# Side-chain substitutions in a minibinder designed against a bacterial NUDIX protein

The target, a bacterial NUDIX domain-containing protein, had the sequence MSADSNGDLRFPVSVKGVLLENSRVVLLLNERDEWELPGGRLERGEDPIACLEREFAEELGIGVVAEGILDCWLYRVLPEKEVLIITYGVRRADQREFRASIEHRKFGIFAIPELDGIAMPEGYRRSIRKYAARRSAC

The starting design, a 64-residue minibinder, had the sequence MRERPLVVRGRGSPEMREIMRAALELIMRLTGEPYVAELDDDAVIRGYTEEDYERRERRRRRRR

Co-folded model of the target and the binder:
């Protein structure tokens, strides 16, 4: 965990969403050839839920409703660059088909057991498993 | 673990306060120390130790 010269901690914030349908999760393939949850950087003055809704519309062409925070973890993108990841469970607000944005090469829909076989940061896998477990307990 | 105080600068929605609490809890778990969390104007979460935060607050009052 990085601190500035005064010992102060500074973290940009990204919000991410887990959409589970039929025990499968939608993921996006990024420029590093890693799979990630849909979502993105919180912008100045932006409400976190509005950010989440904006990102799903932009990245997948669908509307979602947030169901609460699942996880908070620190993703070290580079040795000196850490981003705070706030992950929500989400459900659909509409039934439109997924449509990948130009910022990601493609989306994929994966069963939970398949997650161990793809390139993806462990924090995302943990958050997805938390949501799957919560949904099963219902 | 007892509820910890959060310091939010600027306008904060209930949703923003929720993520600030989650961030603070994570920071305290990783460092083992109490921190104060603030959201700055660039949507960045800042963390200060309680001692540093109290020191900054005293300076702020003296400059009134």
């Amino acid at each position: 965990m990085s601190a500035d010269s005064n010992g102060d901690l500074r973290f940009p914030v990204s919000v991410k969403g887990v959409l589970l349908e039929n025990s499968r999760v939608v993921l996006l393939l990024n420029e590093r050839d890693e799979w990630e949850l849909p979502g993105g950087r919180l912008e100045r003055g932006e409400d976190p839920i509005a950010c989440l809704e904006r990102e799903f519309a932009e990245e997948l062409g669908i509307g979602v409703v947030a169901e609460g925070i699942l996880d908070c973890w620190l993703y070290r993108v580079l040795p000196e660059k850490e981003v705070l990841i706030i992950t929500y469970g989400v459900r659909r607000a509409d039934q439109r088909e997924f449509r990948a944005s130009i910022e990601h090469r493609k989306f994929g829909i994966f069963a939970i057991p398949e997650l161990d076989g793809i390139a993806m940061p462990e924090g995302y896998r943990r958050s997805i498993r938390k949501y799957a477990a919560r949904r099963s307990a219902c | 673990m007892r509820e910890r105080p959060l310091v939010v600068r600027g306008r904060g929605s209930p949703e923003m306060r929720e993520i600030m609490r989650a961030a603070l809890e994570l920071i305290m778990r990783l460092t083992g120390e109490p921190y104060v969390a603030e959201l700055d104007d660039d949507a960045v979460i800042r963390g200060y130790t309680e001692e540093d935060y109290e020191r900054r607050e005293r300076r702020r009052r003296r400059r009134r």

The binder's first helix lay across a largely hydrophobic target surface that included F11, L42, P48, I69, C72 and I86. Its second strand paired with the target strand carrying L9 and F11. Charged target residues bordered the site, among them D8, R10, R44 and D47. All structures were models, and computation rather than experiment decided whether a substitution strengthened, weakened or preserved binding.

## 1. Mutant D41→W

With D41→W, the binder was predicted to bind far worse than the starting design. In a binder loop, D41 had made a hydrogen bond from its backbone to target R44. The mutant could not be placed reliably on the target, so its contacts were unknown. A bulky, uncharged ring may have suited this arginine-flanked position poorly.

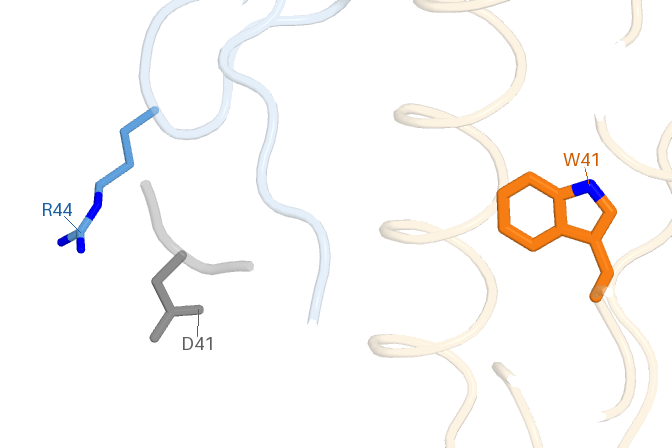
D41→W near target R44, with the mutant laid onto the earlier pose, the old side chain gray, the new one orange and the target blue. These views use one predicted model apiece and draw its polar contacts as dashes; a bond that most other predictions lack is treated as absent in the text.

## 2. Mutant R46→N

The R46→N mutant's affinity was estimated to be far lower than that of the running best, still the starting design. R46, on the binder's second strand, had rested against target R10 despite their like charges. No dependable model of the mutant complex emerged. Asparagine favors strands only weakly and may have unsettled the pairing.

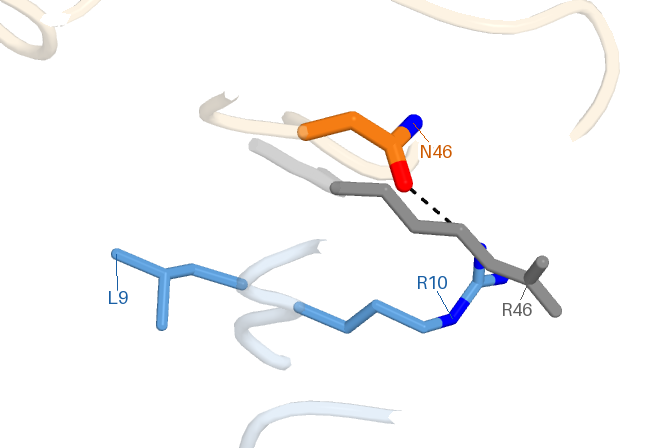
R46→N with target L9 and R10.

## 3. Mutant E15→A

With E15→A, predicted affinity increased, and this mutant became the running best. E15, in the binder's first helix, had touched target P48 and I49 while lying close to the similarly charged target D47. Alanine kept the hydrophobic contacts without the charge, so relief of repulsion was a plausible explanation. Binder L30 also gained contact with target L74.

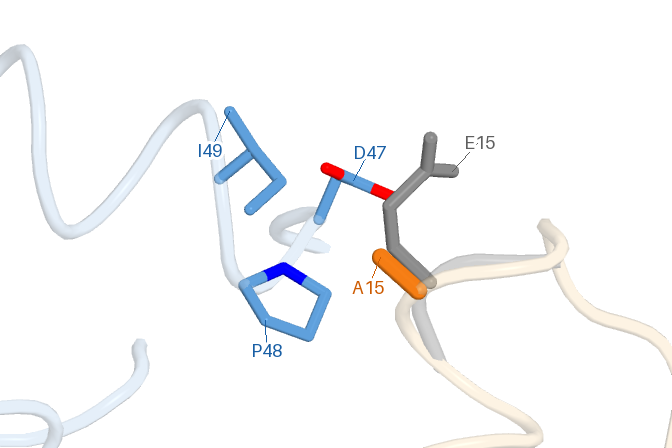
E15→A with target D47, P48 and I49.

## 4. Mutant Y48→N

Y48→N was roughly neutral for computed binding and was not carried forward. The second-strand tyrosine had leaned on target D8, whereas asparagine found no lasting partner. Elsewhere, binder I45 lost its backbone hydrogen bond to target F11 and other contacts loosened, while binder M16, A23 and D41 gained contact with target L42, L84 and R44, respectively. These shifts may have offset one another.

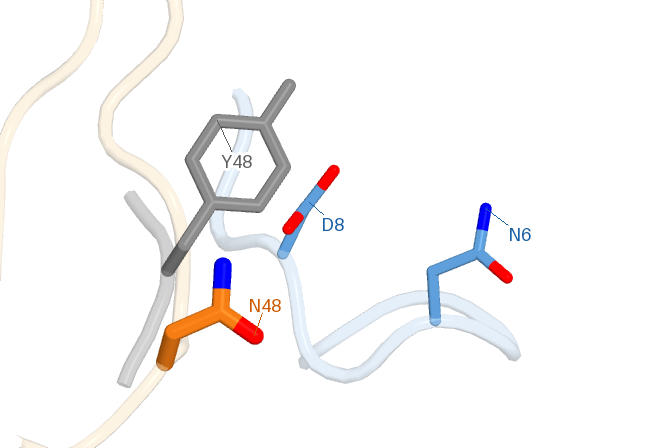
Y48→N with target N6 and D8.

## 5. Mutant D41→L

With D41→L, the binder was expected to bind far worse than the running best. Loop residue D41 only grazed target R44 in that design, yet the leucine mutant yielded no trustworthy pose. So faint a contact did not explain the loss. Since tryptophan had fared similarly, aspartate may have supported the loop's shape or offered a useful negative charge.

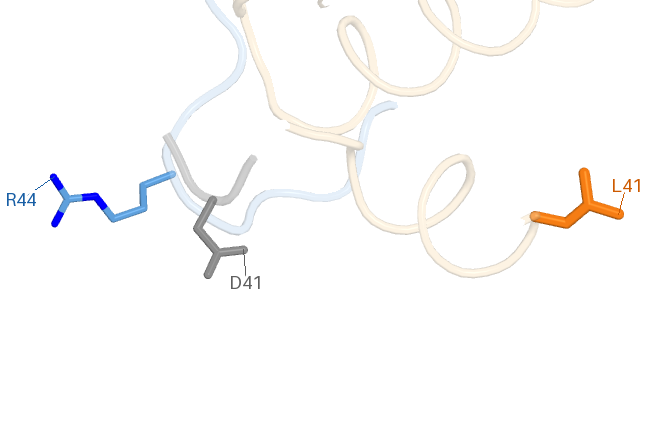
D41→L near target R44, with the mutant laid onto the earlier pose.

## 6. Mutant V8→A

The V8→A mutant's affinity was estimated to exceed that of the running best, which it replaced. Neither valine nor alanine at this binder loop position touched the target consistently, and binder I19 lost its contact with target I69. The contacts did not account for the gain.

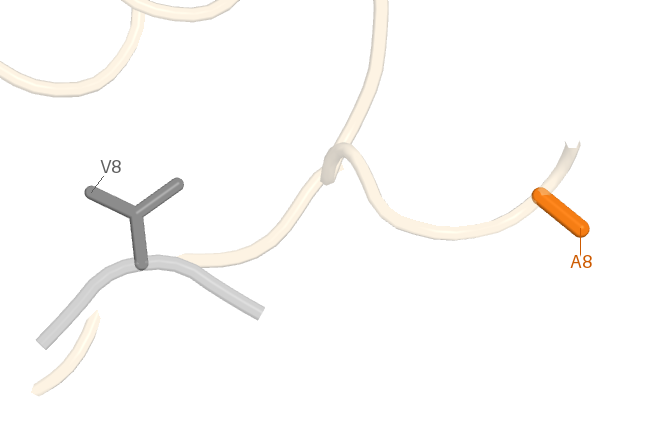
V8→A, with the old binder laid onto the new pose and no target residue close enough to be drawn.

## 7. Mutant M16→Y, R56→T

When M16→Y and R56→T were combined, predicted affinity fell steeply. In the binder's first helix, methionine had contacted target P48. Tyrosine kept that contact, reached target E46 and D47, and hydrogen-bonded to the E46 backbone. In the second helix, threonine gave up the salt bridge from R56 to target D8. Either the lost bridge or a large ring beside acidic residues could have been responsible.

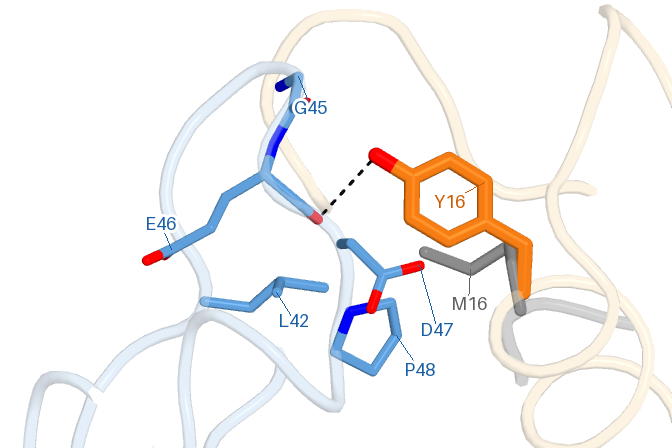
M16→Y with target L42, G45, E46, D47 and P48.

## 8. Mutant A43→F, Y48→R

Together, A43→F and Y48→R greatly hindered modelled binding. Both lay on the binder's second strand. Alanine had touched target L42 and E43, whereas phenylalanine touched L42 and R44. Arginine lost the tyrosine's contact with target D8 and merely brushed target G7, although binder R46 now reached D8. Crowding by the phenylalanine was possible, but the substitutions were not tested separately.

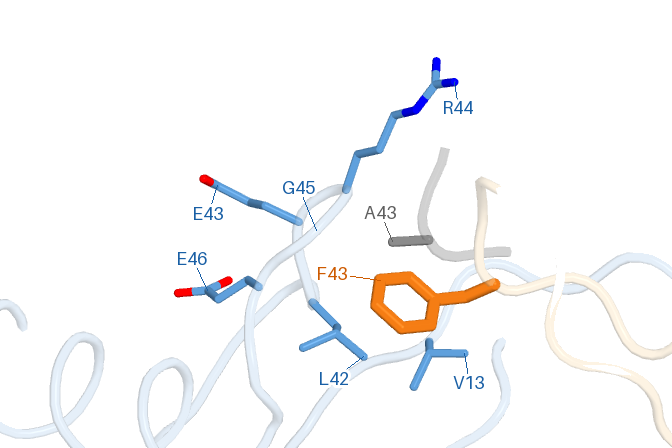
A43→F with target V13 and L42 through E46.

## 9. Mutant A22→G, I45→V

With A22→G and I45→V, the binder was predicted to bind far worse. In its first helix, glycine all but lost the alanine's contact with target C72. On its second strand, valine preserved the backbone hydrogen bond to target F11, but its side chain met target L84 instead of V13. Both substitutions removed hydrophobic volume, and glycine may also have destabilized the helix.

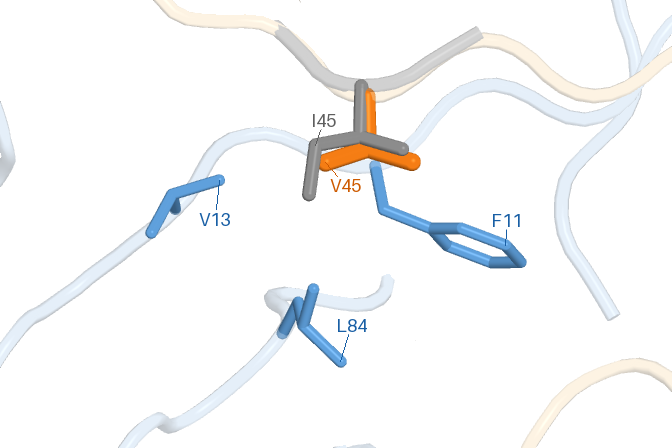
I45→V with target F11, V13 and L84.

## 10. Mutant A23→K, R56→A

The affinity of the A23→K, R56→A mutant was estimated to be far below that of the running best. A23, in the binder's first helix, had lightly touched target C72 and L84, while R56 had formed a salt bridge with target D8. The mutant's placement was too uncertain to interpret. A long, charged lysine facing nonpolar residues could have been costly, as could the missing bridge.

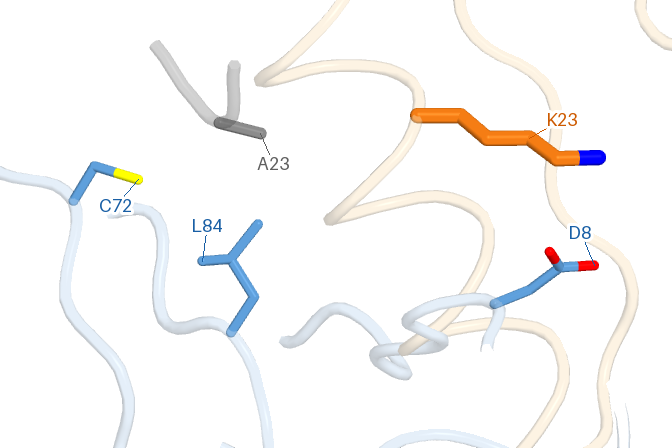
A23→K with target D8, C72 and L84, the mutant laid onto the earlier pose.

## 11. Mutant R46→T

With R46→T, computed affinity decreased. Threonine on the binder's second strand removed the like-charge pairing with target R10, hydrogen-bonded to that residue, and touched both it and target D8. These apparently favorable contacts did not explain the outcome. The loss was smaller than with asparagine, perhaps because threonine suits strands better.

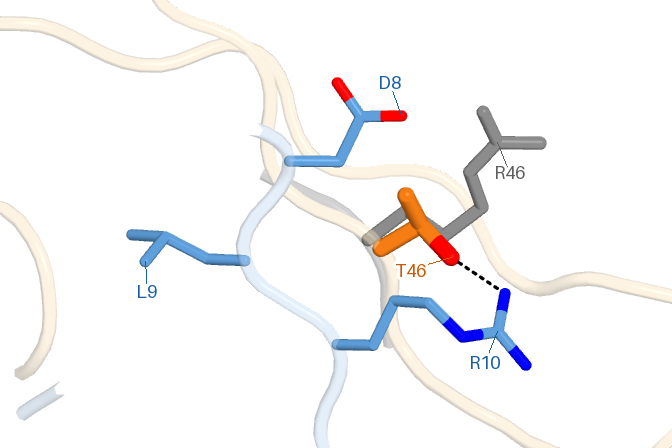
R46→T with target D8, L9 and R10.

## 12. Mutant Y35→F, D42→Y

The combination of Y35→F and D42→Y was strongly detrimental to predicted binding. On the binder's first strand, phenylalanine retained the tyrosine's contact with target L9. In the loop, the new tyrosine lay against target R44, which D42 had scarcely reached. Binder I45 gained contact with target L84, and binder A43 lost target E43. Removing either a hydroxyl or an acidic charge near R44 might have mattered.

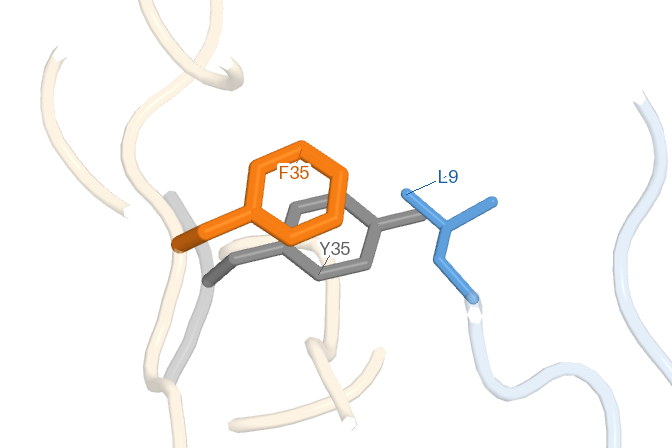
Y35→F with target L9.

## 13. Mutant A43→S, G47→F

With A43→S and G47→F on its second strand, the binder was expected to bind better, and this mutant became the running best. Serine kept the alanine's contact with target L42 and added a hydrogen bond to the backbone of target E43. Phenylalanine preserved the glycine's backbone hydrogen bond with target L9 while placing a ring against target L9, F11 and L84. Binder A23 also settled against L84. Both the polar bond and the added hydrophobic burial were plausible contributors, but neither was isolated.

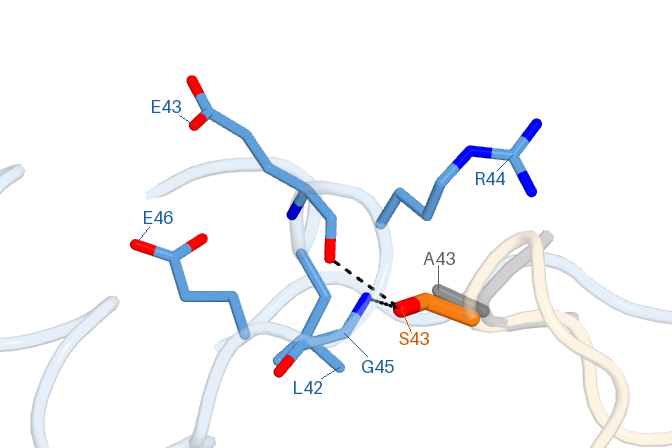
A43→S with target L42 through E46.

## 14. Mutant I19→M, S43→I

The I19→M, S43→I mutant's estimated affinity was lower than that of the running best. In the binder's first helix, methionine extended the contacts with target P48 and I86 to V13 and L42. At position 43, isoleucine lost the serine's hydrogen bond to target E43, but bonded backbone to backbone with target V13 and touched target L42, E43 and R44. Elsewhere, the first helix gained target D47, I69 and L74 but lost L84 and M1. The larger side chains may have shifted the binder's seating.

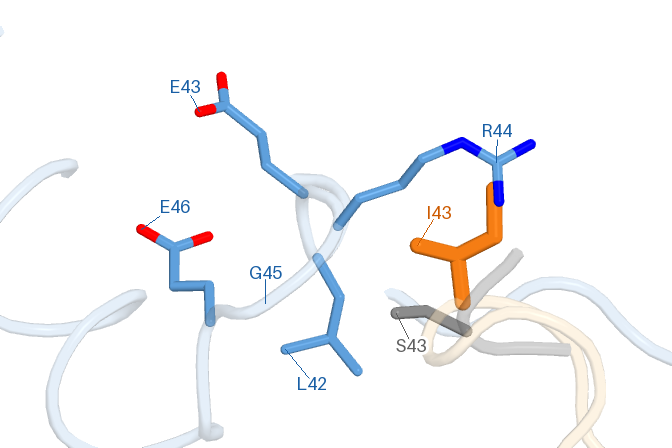
S43→I with target L42 through E46.

## 15. Mutant R46→T

When R46→T was made in the running best that now carried S43 and F47, predicted affinity stayed about the same, and the substitution was not kept. Threonine again replaced a like-charge contact with a hydrogen bond to target R10, this time without reaching target D8. Its effect appeared to depend on context, with the neighboring F47 possibly steadying the strand.

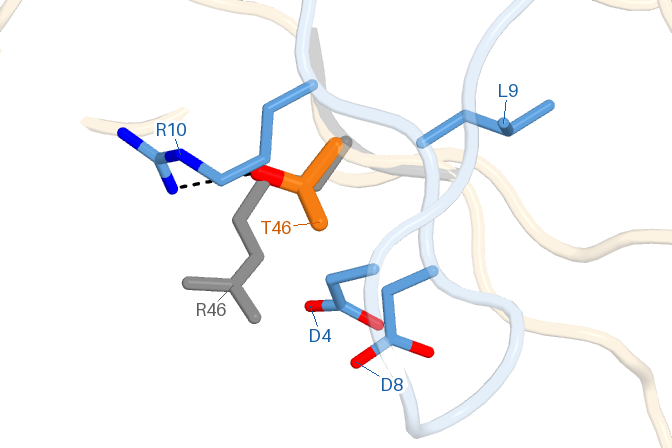
R46→T with target D4, D8, L9 and R10.

## 16. Mutant I19→V, V44→A

Jointly, I19→V and V44→A helped modelled binding, and this mutant became the running best. In the binder's first helix, valine retained the isoleucine's contacts with target P48 and I86. On the second strand, alanine kept contact with target R10 but lost target P12. Smaller side chains may have allowed a closer fit, although the contacts alone did not explain the gain.

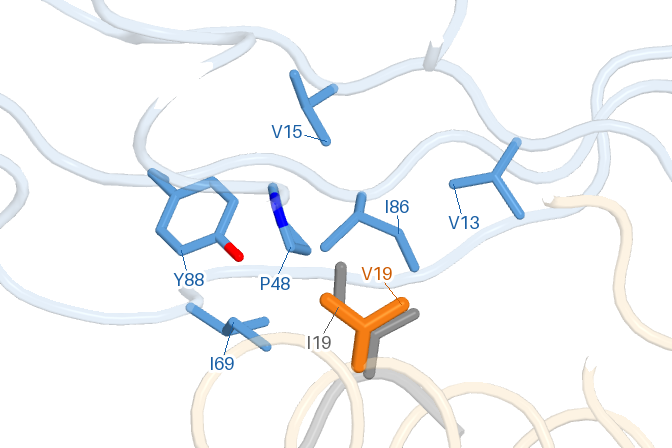
I19→V with target V13, V15, P48, I69, I86 and Y88.

## The final design and the target's preferences

The best design overall carried V8→A, E15→A, I19→V, A43→S, V44→A and G47→F. It was predicted to bind far better than the starting design, with a confidently modelled interface. Its sequence was MRERPLVARGRGSPAMREVMRAALELIMRLTGEPYVAELDDDSAIRFYTEEDYERRERRRRRRR

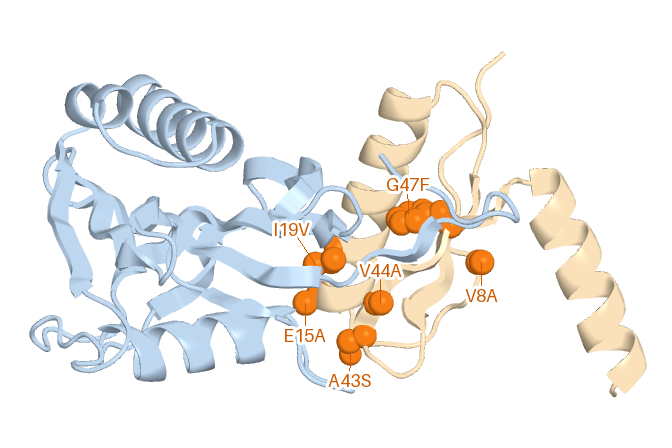
The whole final complex, with the target pale blue, the binder pale orange and the side chains that differ from the start as orange spheres.

The predictions favored a hydrophobic helix alongside a paired strand. In the binder's helix, A15, M16 and V19 covered target P48, small A23 faced target L84, and L26 and I27 met target C72, W73 and F11. On the binder's strand, I45 and F47 made backbone bonds to target F11 and L9 and contributed large nonpolar side chains. Small residues accompanied gains at binder positions 43 and 44, with serine at 43 bonding to the backbone of target E43 and G45. Most of these preferences came from paired substitutions or unchanged contacts and remained tentative.

At the rim, the predictions favored keeping binder D41 near target R44, and binder D40 still formed its salt bridge with target R10. Arginine at binder position 46 was never bettered, despite its like-charged neighbor. Both mutants lacking binder R56 fared badly, but each had another substitution, and its bridge to target D8 was absent from the final model. The clearest features to avoid were glutamate at binder position 15, large hydrophobic residues at 41 and asparagine at 46. Less certainly, the predictions disfavored bulk at 16 and 43, glycine at 22 and lysine at 23.